# Editing an antibody Fv against a 4VR domain protein

The target was a 4-vinyl reductase 4VR domain-containing protein from Thermococcus paralvinellae.

Target sequence: MLEYSPSLRTLILRGAGYNLARRLIETGEIKDIDDLPKVFLNQKIGLLDIIDESFNRMKVNIYECMSCYKAPLIGRTLCDFEAGLIQGVMEKLIGKNITRELYCWGLGNSFCGFEVIFE

Starting Fv, numbered sequentially along each chain: VH: QVHLVQSGAEVKKPGASVKVSCKASGYNVTEYFMHWVRQAPGQRLEWMGWIRPETGTTRYSQKFQDRVTITRDTSASTAYMELSSLRSEDTAVYYCALRTGVSENYVMDIWGQGTMVTVSS VL: DIVMTQSPDSLAVSLGERATINCKSSQNLLDDTDGKNPLAWYQQKPGQPPKLLFYWASNRYSGVPDRFSGSGSGTDFTLTISSLQAEDVAVYYCHQYRIKPYTFGGGTKVEIK

Computed backbone of the complex, before any changes:
């Protein structure tokens, strides 16, 4: 496998996640936000939980995340695919958003945490 | 300048349904969230749910999840709230309210005039 | 659900005097991700819809007079009217928008003494 620069790897992985989101919406596998935990489990991505739903943002955790589960502490986030997937789903279901990973096994946490901010 | 105009007062019997409309002028439906909030006479405000008009996506208070349906007609710039299986405790003023889409896109800052719904036998 | 408790239930204040309204949430509202408190204040006069005064606990909404101020963090929040005017007679509600359902306080009725 060719090694990419960190910024190029991030772009590629987020794009792949976004494309999966588009496909899951188009096939009808995801119809609303409440479908996400089951779909993420069925796609073997991880155990998704929506832990905060304020007017301006949602916070989403993924436990046992495909990209980073039990990864060593390396001082950075690792779940760009999942961030792209969440961003794409939330864009189609709610609207344009910025989704970013805040917590990760690569940062020393025991889960992956994402913040979804709607424009 | 955004302005919300709601449908008129309604009197209903227990077990019926009511559908309240909220027509917006001067706003782009794709930029805002529309909320529904009710207030029983002399009581606190109670949030019921929101709709993102762009997508039609809704989120509801669990209390109302089984009985409330919020919809929109983007061509008419109108949102609707339907509450079914009405009981006397549903007697309240029902408000629509926008969370405007400018940089302070976080609170309900534009409110409709309210629609009184009275449920009595 | 987050319970929002306001005190006092009613408050009588002489014109030009200070009115202080307290709001306590049953859970911490401070979001340490961005350091903000999703707490709003509304003013409601009889027969009218609520009018937004503050968001993020202390951010003044456009057109709200300078005599109003909002403060607090976490679980304890305060709305202050530094010099009460006749037009400030209303019921004031705090509102949390952190965790669904987005609950309101019971209200504080402000009257002229």
């Amino acid at each position: 496998m060719l090694e990419y620069s960190p910024s190029l790897r991030t772009l590629i992985l987020r794009g792949a996640g976004y494309n999966l989101a588009r496909r899951l919406i188009e096939t009808g596998e995801i119809k609303d936000i409440d479908d996400l935990p089951k779909v993420f489990l069925n796609q073997k991505i991880g155990l998704l939980d929506i832990i905060d739903e304020s007017f301006n943002r949602m916070k989403v955790n993924i436990y046992e995340c495909m990209s980073c589960y039990k990864a060593p502490l390396i001082g950075r986030t690792l779940c760009d695919f999942e961030a792209g997937l969440i961003q794409g789903v939330m864009e189609k279901l709610i609207g344009k958003n910025i989704t970013r990973e805040l917590y990760c096994w690569g940062l020393g946490n025991s889960f992956c945490g994402f913040e979804v901010i709607f424009e | 300048q955004v302005h919300l105009v709601q449908s008129g007062a309604e009197v209903k019997k227990p077990g019926a349904s009511v559908k309240v409309s909220c027509k917006a002028s001067g706003y782009n439906v794709t930029e805002y969230f529309m909320h529904w909030v009710r207030q029983a006479p002399g009581q606190r405000l109670e949030w019921m749910g929101w709709i993102r008009p762009e997508t039609g996506t809704t989120r509801y208070s669990q209390k109302f999840q089984d009985r409330v349906t919020i919809t929109r007609d983007t061509s008419a710039s109108t949102a609707y709230m339907e509450l079914s299986s009405l009981r006397s405790e549903d007697t309240a003023v029902y408000y629509c309210a926008l969370r405007t889409g400018v940089s302070e896109n976080y609170v309900m800052d534009i409110w409709g005039q309210g629609t009184m719904v009275t449920v009595s036998s | 659900d987050i319970v929002m408790t306001q005190s006092p239930d009613s408050l009588a204040v002489s014109l030009g005097e200070r009115a202080t309204i307290n709001c306590k949430s049953s859970q911490n509202l401070l979001d340490d991700t961005d350091g903000k408190n999703p707490l709003a204040w509304y003013q409601q006069k009889p027969g009218q819809p609520p009018k937004l005064l503050f968001y993020w606990a202390s951010n003044r909404y456009s057109g709200v007079p300078d005599r109003f101020s909002g403060s607090g963090s976490g679980t304890d929040f305060t709305l202050t009217i530094s010099s009460l005017q006749a037009e400030d007679v209303a019921v004031y509600y705090c509102h949390q928008y952190r965790i669904k359902p987005y609950t309101f306080g019971g209200g504080t009725k402000v009257e002229i003494k």

All structures and binding outcomes here came from prediction, and none was measured.

## Variant 1

VH Tyr106Arg replaced a ring lying against target Asn56, and VL Tyr102Arg replaced one that packed against target Glu53, Ser54 and Phe55 and hydrogen-bonded to the Glu53 backbone. Once these edits were made, the predicted interaction was badly undermined. The Fv could not be placed reliably. Flexible, charged arginines were probably poor substitutes for rings around this partly hydrophobic loop.

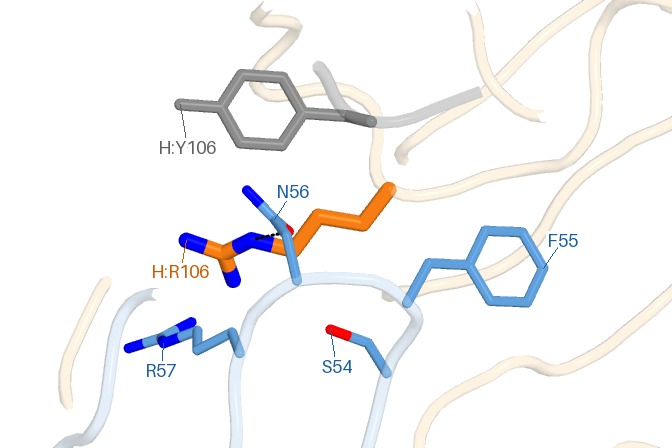
VH Tyr106Arg near target Phe55 and Asn56, with the old side chain in gray, the new one in orange and target residues in blue. Only one of the repeated predictions is pictured each time, with dashes for its possible hydrogen bonds; the description keeps to bonds found in a majority of the models.

## Variant 2

VH Trp50Ile and Glu54Asp changed residues that packed on and grazed target Ile94, respectively. VH Arg59Phe removed salt bridges to target Asp34 and Glu53 and packing against Ile33. The edits appeared to impair predicted binding, and the pose became uncertain. Phenylalanine cannot pair with carboxylates and isoleucine offers less surface than tryptophan, so either could have contributed.

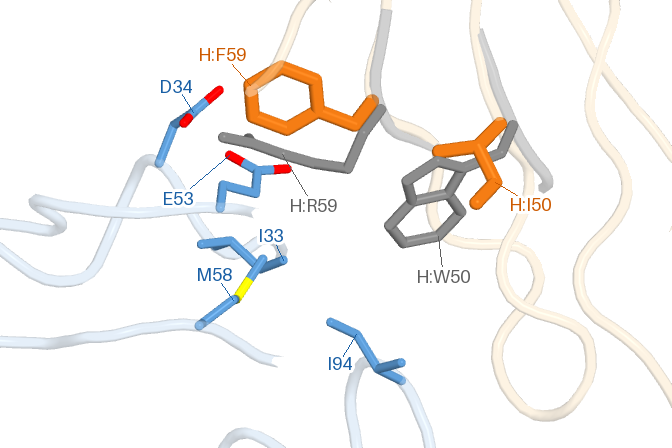
VH Arg59Phe and Trp50Ile, overlaid on the earlier pose, with target Asp34, Glu53 and Ile94.

## Variant 3

VL Thr33Ser trimmed a residue touching target Leu102. VL Arg98Tyr removed an arginine that formed a salt bridge with target Asp52 but sat close to the like charge of Lys59. Together they likely made the Fv a much looser binder in the model. No dependable pose emerged. The lost methyl group or a poor fit for the bulky ring might have been responsible.

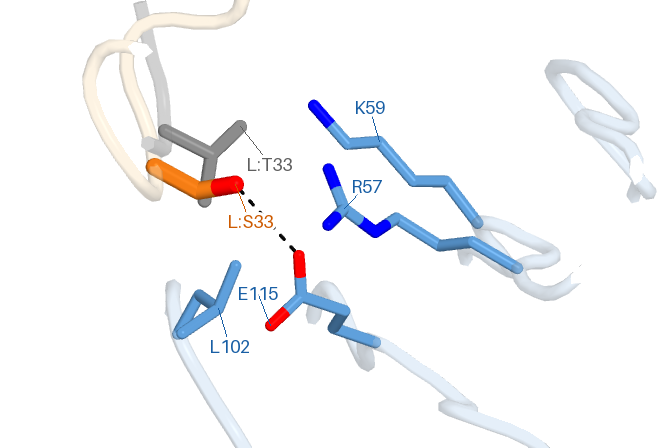
VL Thr33Ser with target Leu102, Arg57 and Lys59.

## Variant 4

VH Arg59Asn shortened the residue bridging target Asp34 and Glu53, while VH Asn105Ile changed one with no consistent contact. Predicted binding suffered severely, leaving no convincing complex. Asparagine has neither the reach nor the charge to span those acids, making it the likelier cause, though not an isolated one.

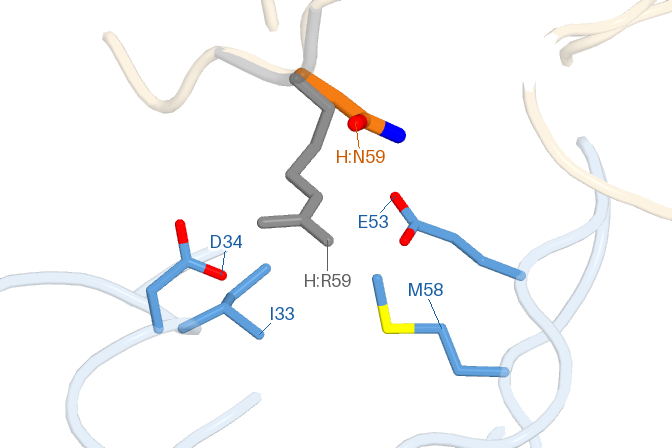
VH Arg59Asn, overlaid on the earlier pose, with target Ile33, Asp34 and Glu53.

## Variant 5

VH Gly101Ser changed a residue without steady contact, VH Met108Ile one packed against target Phe55, and VL Arg98His the arginine near target Asp52 and Lys59. Carrying these edits, the Fv was expected to attach more firmly, and it became the best design so far.

VH Ile108 still packed against Phe55, and VH Ser101 grazed target Glu119. VL His98 gave up the salt bridge and only brushed target Glu53, Ser54 and Arg57, while VL Asp31 came near the like charge of target Glu115. Relief of repulsion from Lys59 or a more rigid side chain against Phe55 may have outweighed those costs.

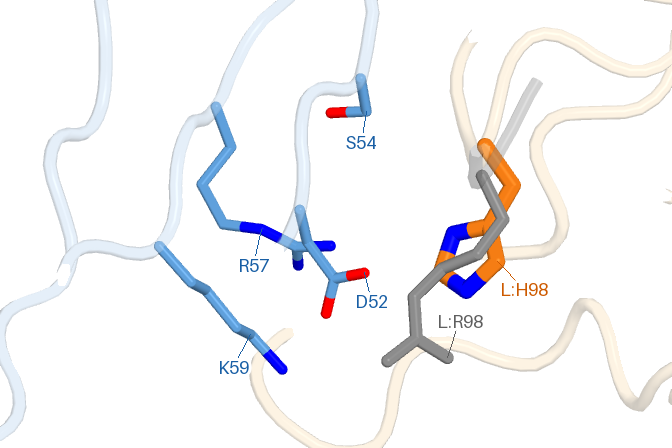
VL Arg98His with target Asp52, Ser54, Arg57 and Lys59.

## Variant 6

VH Thr57Ile replaced a residue that touched target Ile33 and Leu93 and hydrogen-bonded to the Leu93 backbone. VH Ile108Arg and VL Tyr97Trp changed residues packed against target Phe55. With these edits made, the modelled interaction was weaker than in the best design so far.

VH Ile57 retained only the Leu93 packing, VH Arg108 lost steady contact, and VH Arg99 lost its hydrogen bond to the Phe55 backbone. VL Trp97 stayed on Phe55, which gained contacts from VH Phe33 and Val102. These apparently could not offset the missing hydrogen bonds and aliphatic packing.

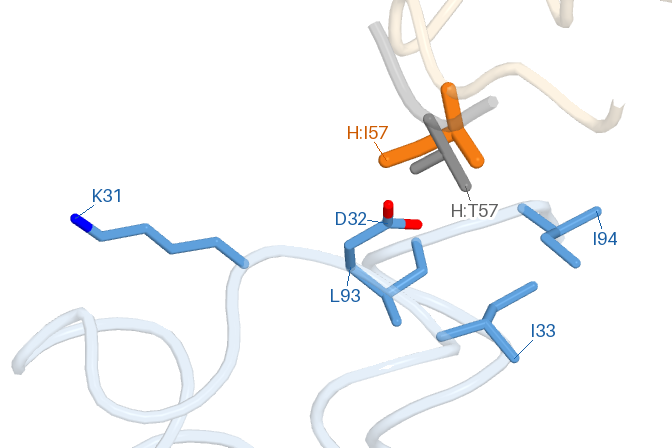
VH Thr57Ile with target Ile33, Leu93 and Ile94.

## Variant 7

VH Phe33Ile removed a ring from target Ile94. VH Tyr106Arg replaced a residue now touching target Phe55, Asn56 and the backbone of Phe118 and Glu119, and VL His98Arg restored the original arginine at a light contact. The combination appeared to impair predicted binding greatly, and no reliable pose remained. Reduced cover over Ile94 and added positive charge near target Arg57 and Lys59 were both plausible causes.

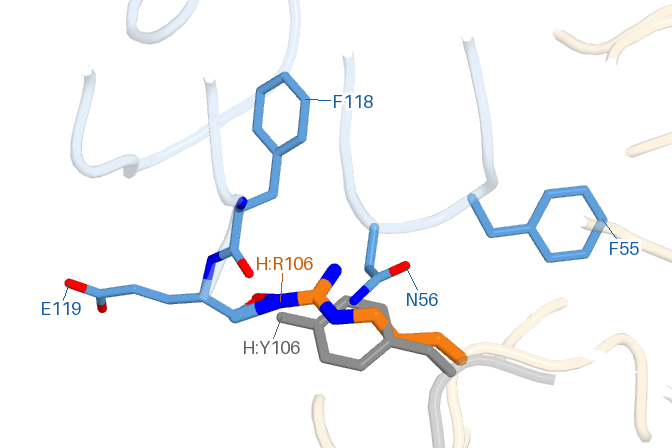
VH Tyr106Arg with target Phe55, Asn56, Phe118 and Glu119.

## Variant 8

VH Trp50Tyr shrank a ring packed on target Ile94, and VH Arg52Ser removed a hydrogen bond to that residue's backbone. The pair likely gave a far looser binder, with no trustworthy placement in the prediction. Ile94 ends a helix, where exposed carbonyls welcome donors, and serine was probably too short to reach.

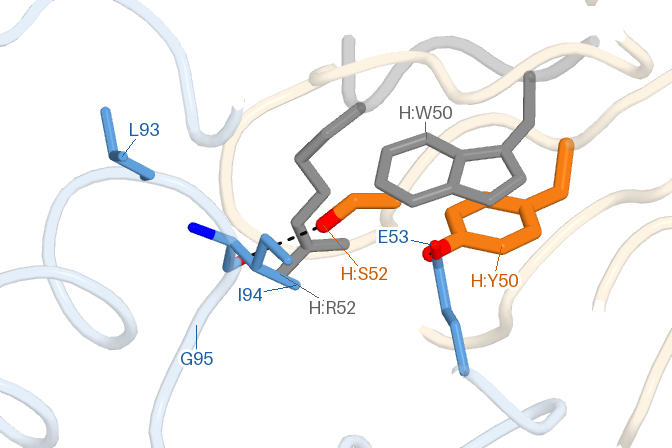
VH Arg52Ser and Trp50Tyr with target Leu93, Ile94 and Gly95.

## Variant 9

VH Arg52Ile replaced the same donor to target Ile94, and VH Thr58Leu changed a residue that grazed target Asp32. Computed binding suffered heavily, and the pose was unresolved. An isoleucine side chain cannot donate a hydrogen bond, which again suggested a need for the arginine.

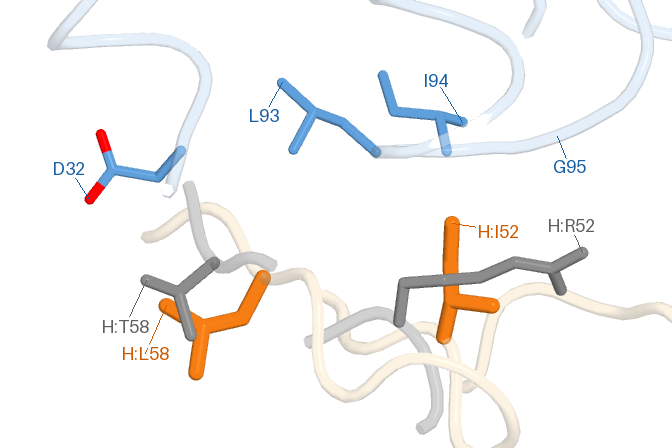
VH Arg52Ile and Thr58Leu with target Asp32 and Ile94.

## Variant 10

VH Thr100Asn changed a residue with no regular target contact, and VL Ile99Ser one that only skimmed target Asp52 and Glu53. With these edits the Fv was predicted to attach more firmly, and it took over as the best design so far.

VL Ser99 hydrogen-bonded to Asp52, and VL Asp34 gained a salt bridge to target Arg57. A small hydroxyl plausibly suited this acidic strand better than a hydrocarbon. VH Asn100 still made no steady contact, although an indirect contribution remained possible.

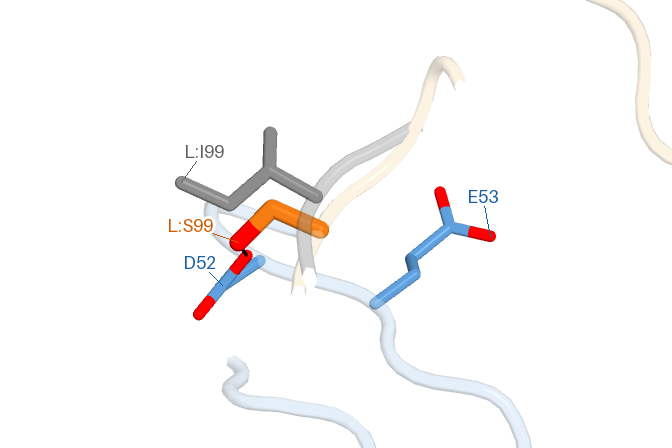
VL Ile99Ser with target Asp52 and Glu53.

## Variant 11

VH Ile108Gln and VL Tyr102Arg replaced residues packed against target Phe55, and VL Asp34Asn neutralized a partner of target Arg57. Once they were made, the predicted interaction was undermined.

The pose shifted, and VL Asp32 picked up Arg57. VH Gln108 lost steady contact, VL Arg102 and Asn34 only brushed Phe55, and VH His35 and Arg99 let go of it. Polar replacements seemed to have dismantled the pocket around that ring.

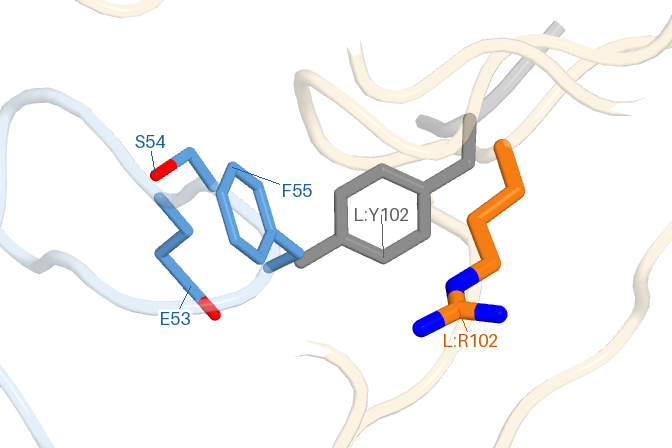
VL Tyr102Arg with target Glu53, Ser54 and Phe55.

## Variant 12

VH Arg52Thr removed the donor to the target Ile94 backbone, and VH Arg59Leu the partner of target Asp34 and Glu53. These edits appeared to impair modelled binding drastically, leaving no credible pose. Neither shorter, uncharged residue was likely to reproduce an arginine's long polar reach.

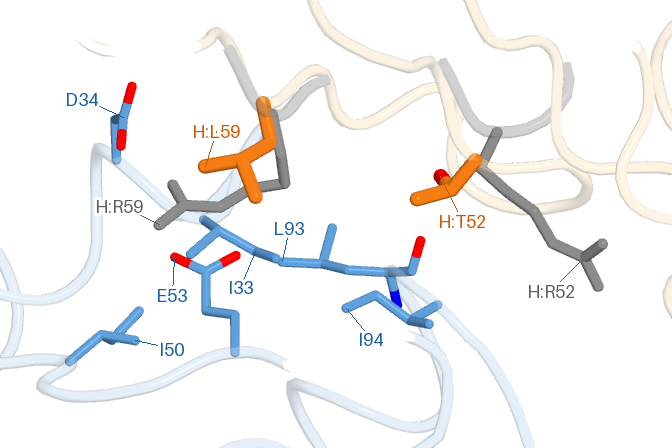
VH Arg59Leu and Arg52Thr, overlaid on the earlier pose, with target Asp34, Glu53 and Ile94.

## Variant 13

VH Thr57Arg replaced the small hydrogen-bonding residue against target Ile33 and Leu93. VL Tyr102Arg again took the ring off target Ser54 and Phe55. The prediction pointed to a much looser binder, without a settled pose. Arginine may have been too large for the threonine's site, but the VL edit could also have accounted for the loss.

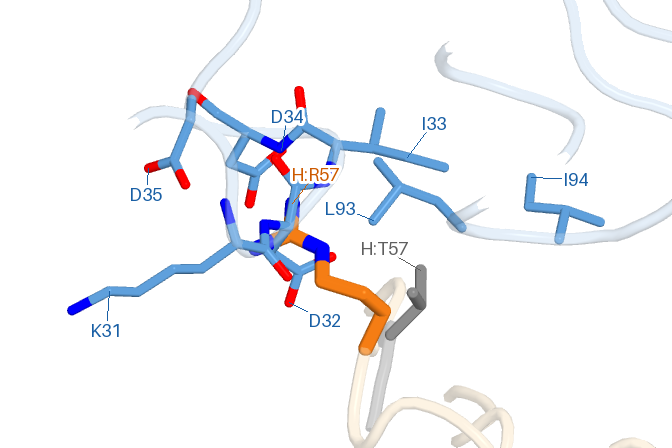
VH Thr57Arg, overlaid on the earlier pose, with target Ile33, Leu93 and Ile94.

## Variant 14

VL Tyr97Phe removed the hydroxyl from a residue that met target Phe55 through packing and a main-chain hydrogen bond. VL Tyr102Arg replaced another ring against Phe55. Predicted binding suffered sharply, and the Fv had no reliable placement. Phenylalanine could in principle preserve the contacts of VL Tyr97, so suspicion fell mainly on the arginine.

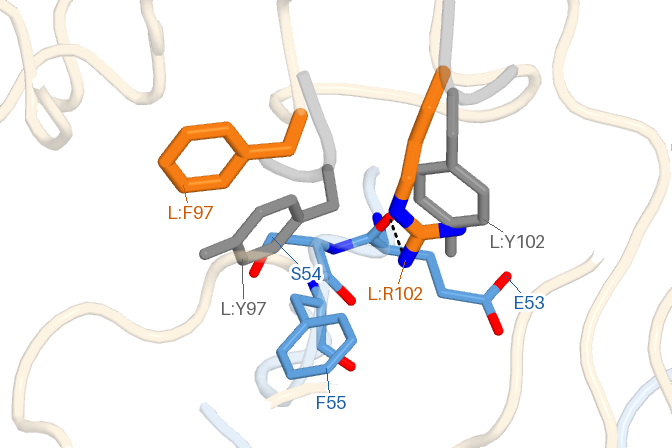
VL Tyr102Arg and Tyr97Phe with target Glu53, Ser54 and Phe55.

## Variant 15

VH Tyr106Gln replaced a ring that touched target Asn56 and Glu119 and hydrogen-bonded to the Glu119 backbone. VL Tyr97Trp enlarged a ring against target Phe55. Carrying both, the Fv was expected to attach more firmly and became the best design so far.

VL Trp97 packed against Phe55 without the earlier main-chain hydrogen bond, VH Gln106 made only glancing contacts, and VL Asp34 lost its salt bridge. The contacts did not readily explain the gain. The broader indole may have covered Phe55 better, in which case the companion edits had masked that benefit in variant 6.

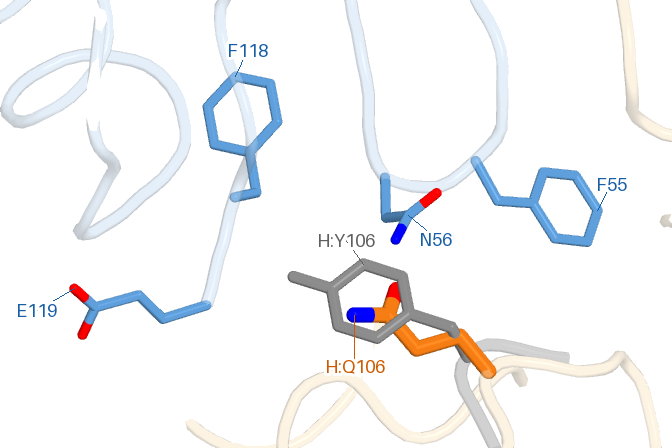
VH Tyr106Gln with target Phe55, Asn56 and Glu119.

## Variant 16

VH Arg99Pro replaced a residue that packed against target Phe55 and hydrogen-bonded to its backbone. VL Tyr102Phe took the hydroxyl from the ring against target Ser54 and Phe55. After these edits, the computed interaction was severely weakened, and no convincing pose was found. Proline, which cannot donate that bond and may have distorted CDR-H3, was the likelier cause.

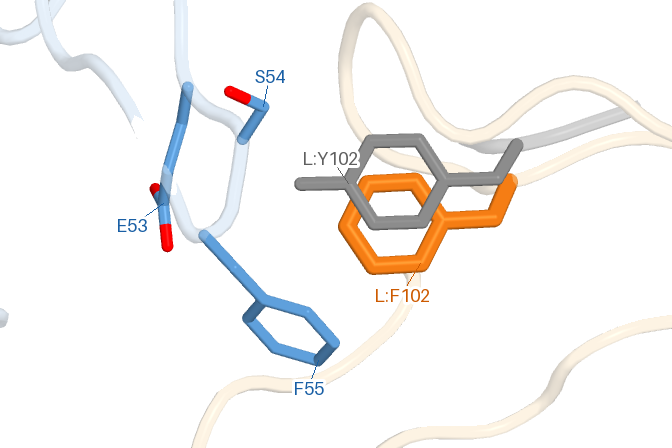
VL Tyr102Phe with target Glu53, Ser54 and Phe55.

## The final design and what the target favored

Variant 15 was the best overall, with a confidently modelled interface and far better predicted binding than the start. It carried VH Thr100Asn, Gly101Ser, Tyr106Gln and Met108Ile, and VL Tyr97Trp, Arg98His and Ile99Ser.

Final Fv: VH: QVHLVQSGAEVKKPGASVKVSCKASGYNVTEYFMHWVRQAPGQRLEWMGWIRPETGTTRYSQKFQDRVTITRDTSASTAYMELSSLRSEDTAVYYCALRNSVSENQVIDIWGQGTMVTVSS VL: DIVMTQSPDSLAVSLGERATINCKSSQNLLDDTDGKNPLAWYQQKPGQPPKLLFYWASNRYSGVPDRFSGSGSGTDFTLTISSLQAEDVAVYYCHQWHSKPYTFGGGTKVEIK

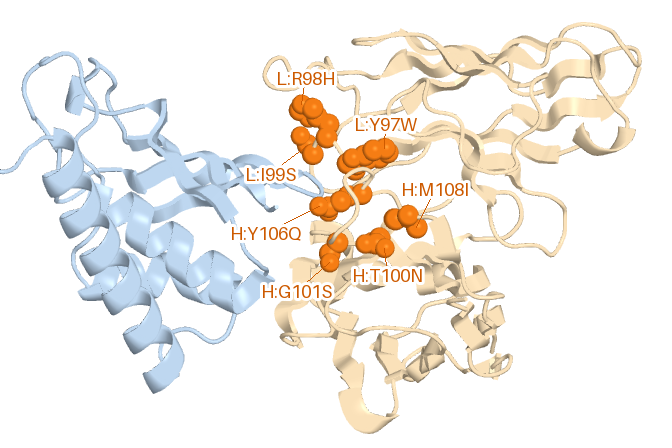
The whole final complex, with the target in pale blue, the Fv in pale orange and side chains that differ from the start as orange spheres.

The predictions favored enclosing target Phe55 with aromatic and aliphatic side chains, supplied by VH His35 and Ile108 and VL Trp97 and Tyr102, while VH Arg99 held its backbone. At the target's Leu93 and Ile94 helix end, they favored large rings at VH 33 and 50 and hydrogen-bond donors from VH Arg52, Thr55 and Thr57.

Charge was best matched locally: VH Arg59 to target Asp34 and Glu53, VL Lys100 to Glu53, and VL Asp31 to Arg57. A small hydroxyl at VL 99 suited target Asp52, and the favored designs had histidine at VL 98 near target Lys59.

Because edits always came in groups, individual effects remained inferences. Still, the predictions consistently disfavored variants that replaced VH Arg52 or Arg59, put arginine at VL 102 or VH 106, or put a polar side chain at VH 108.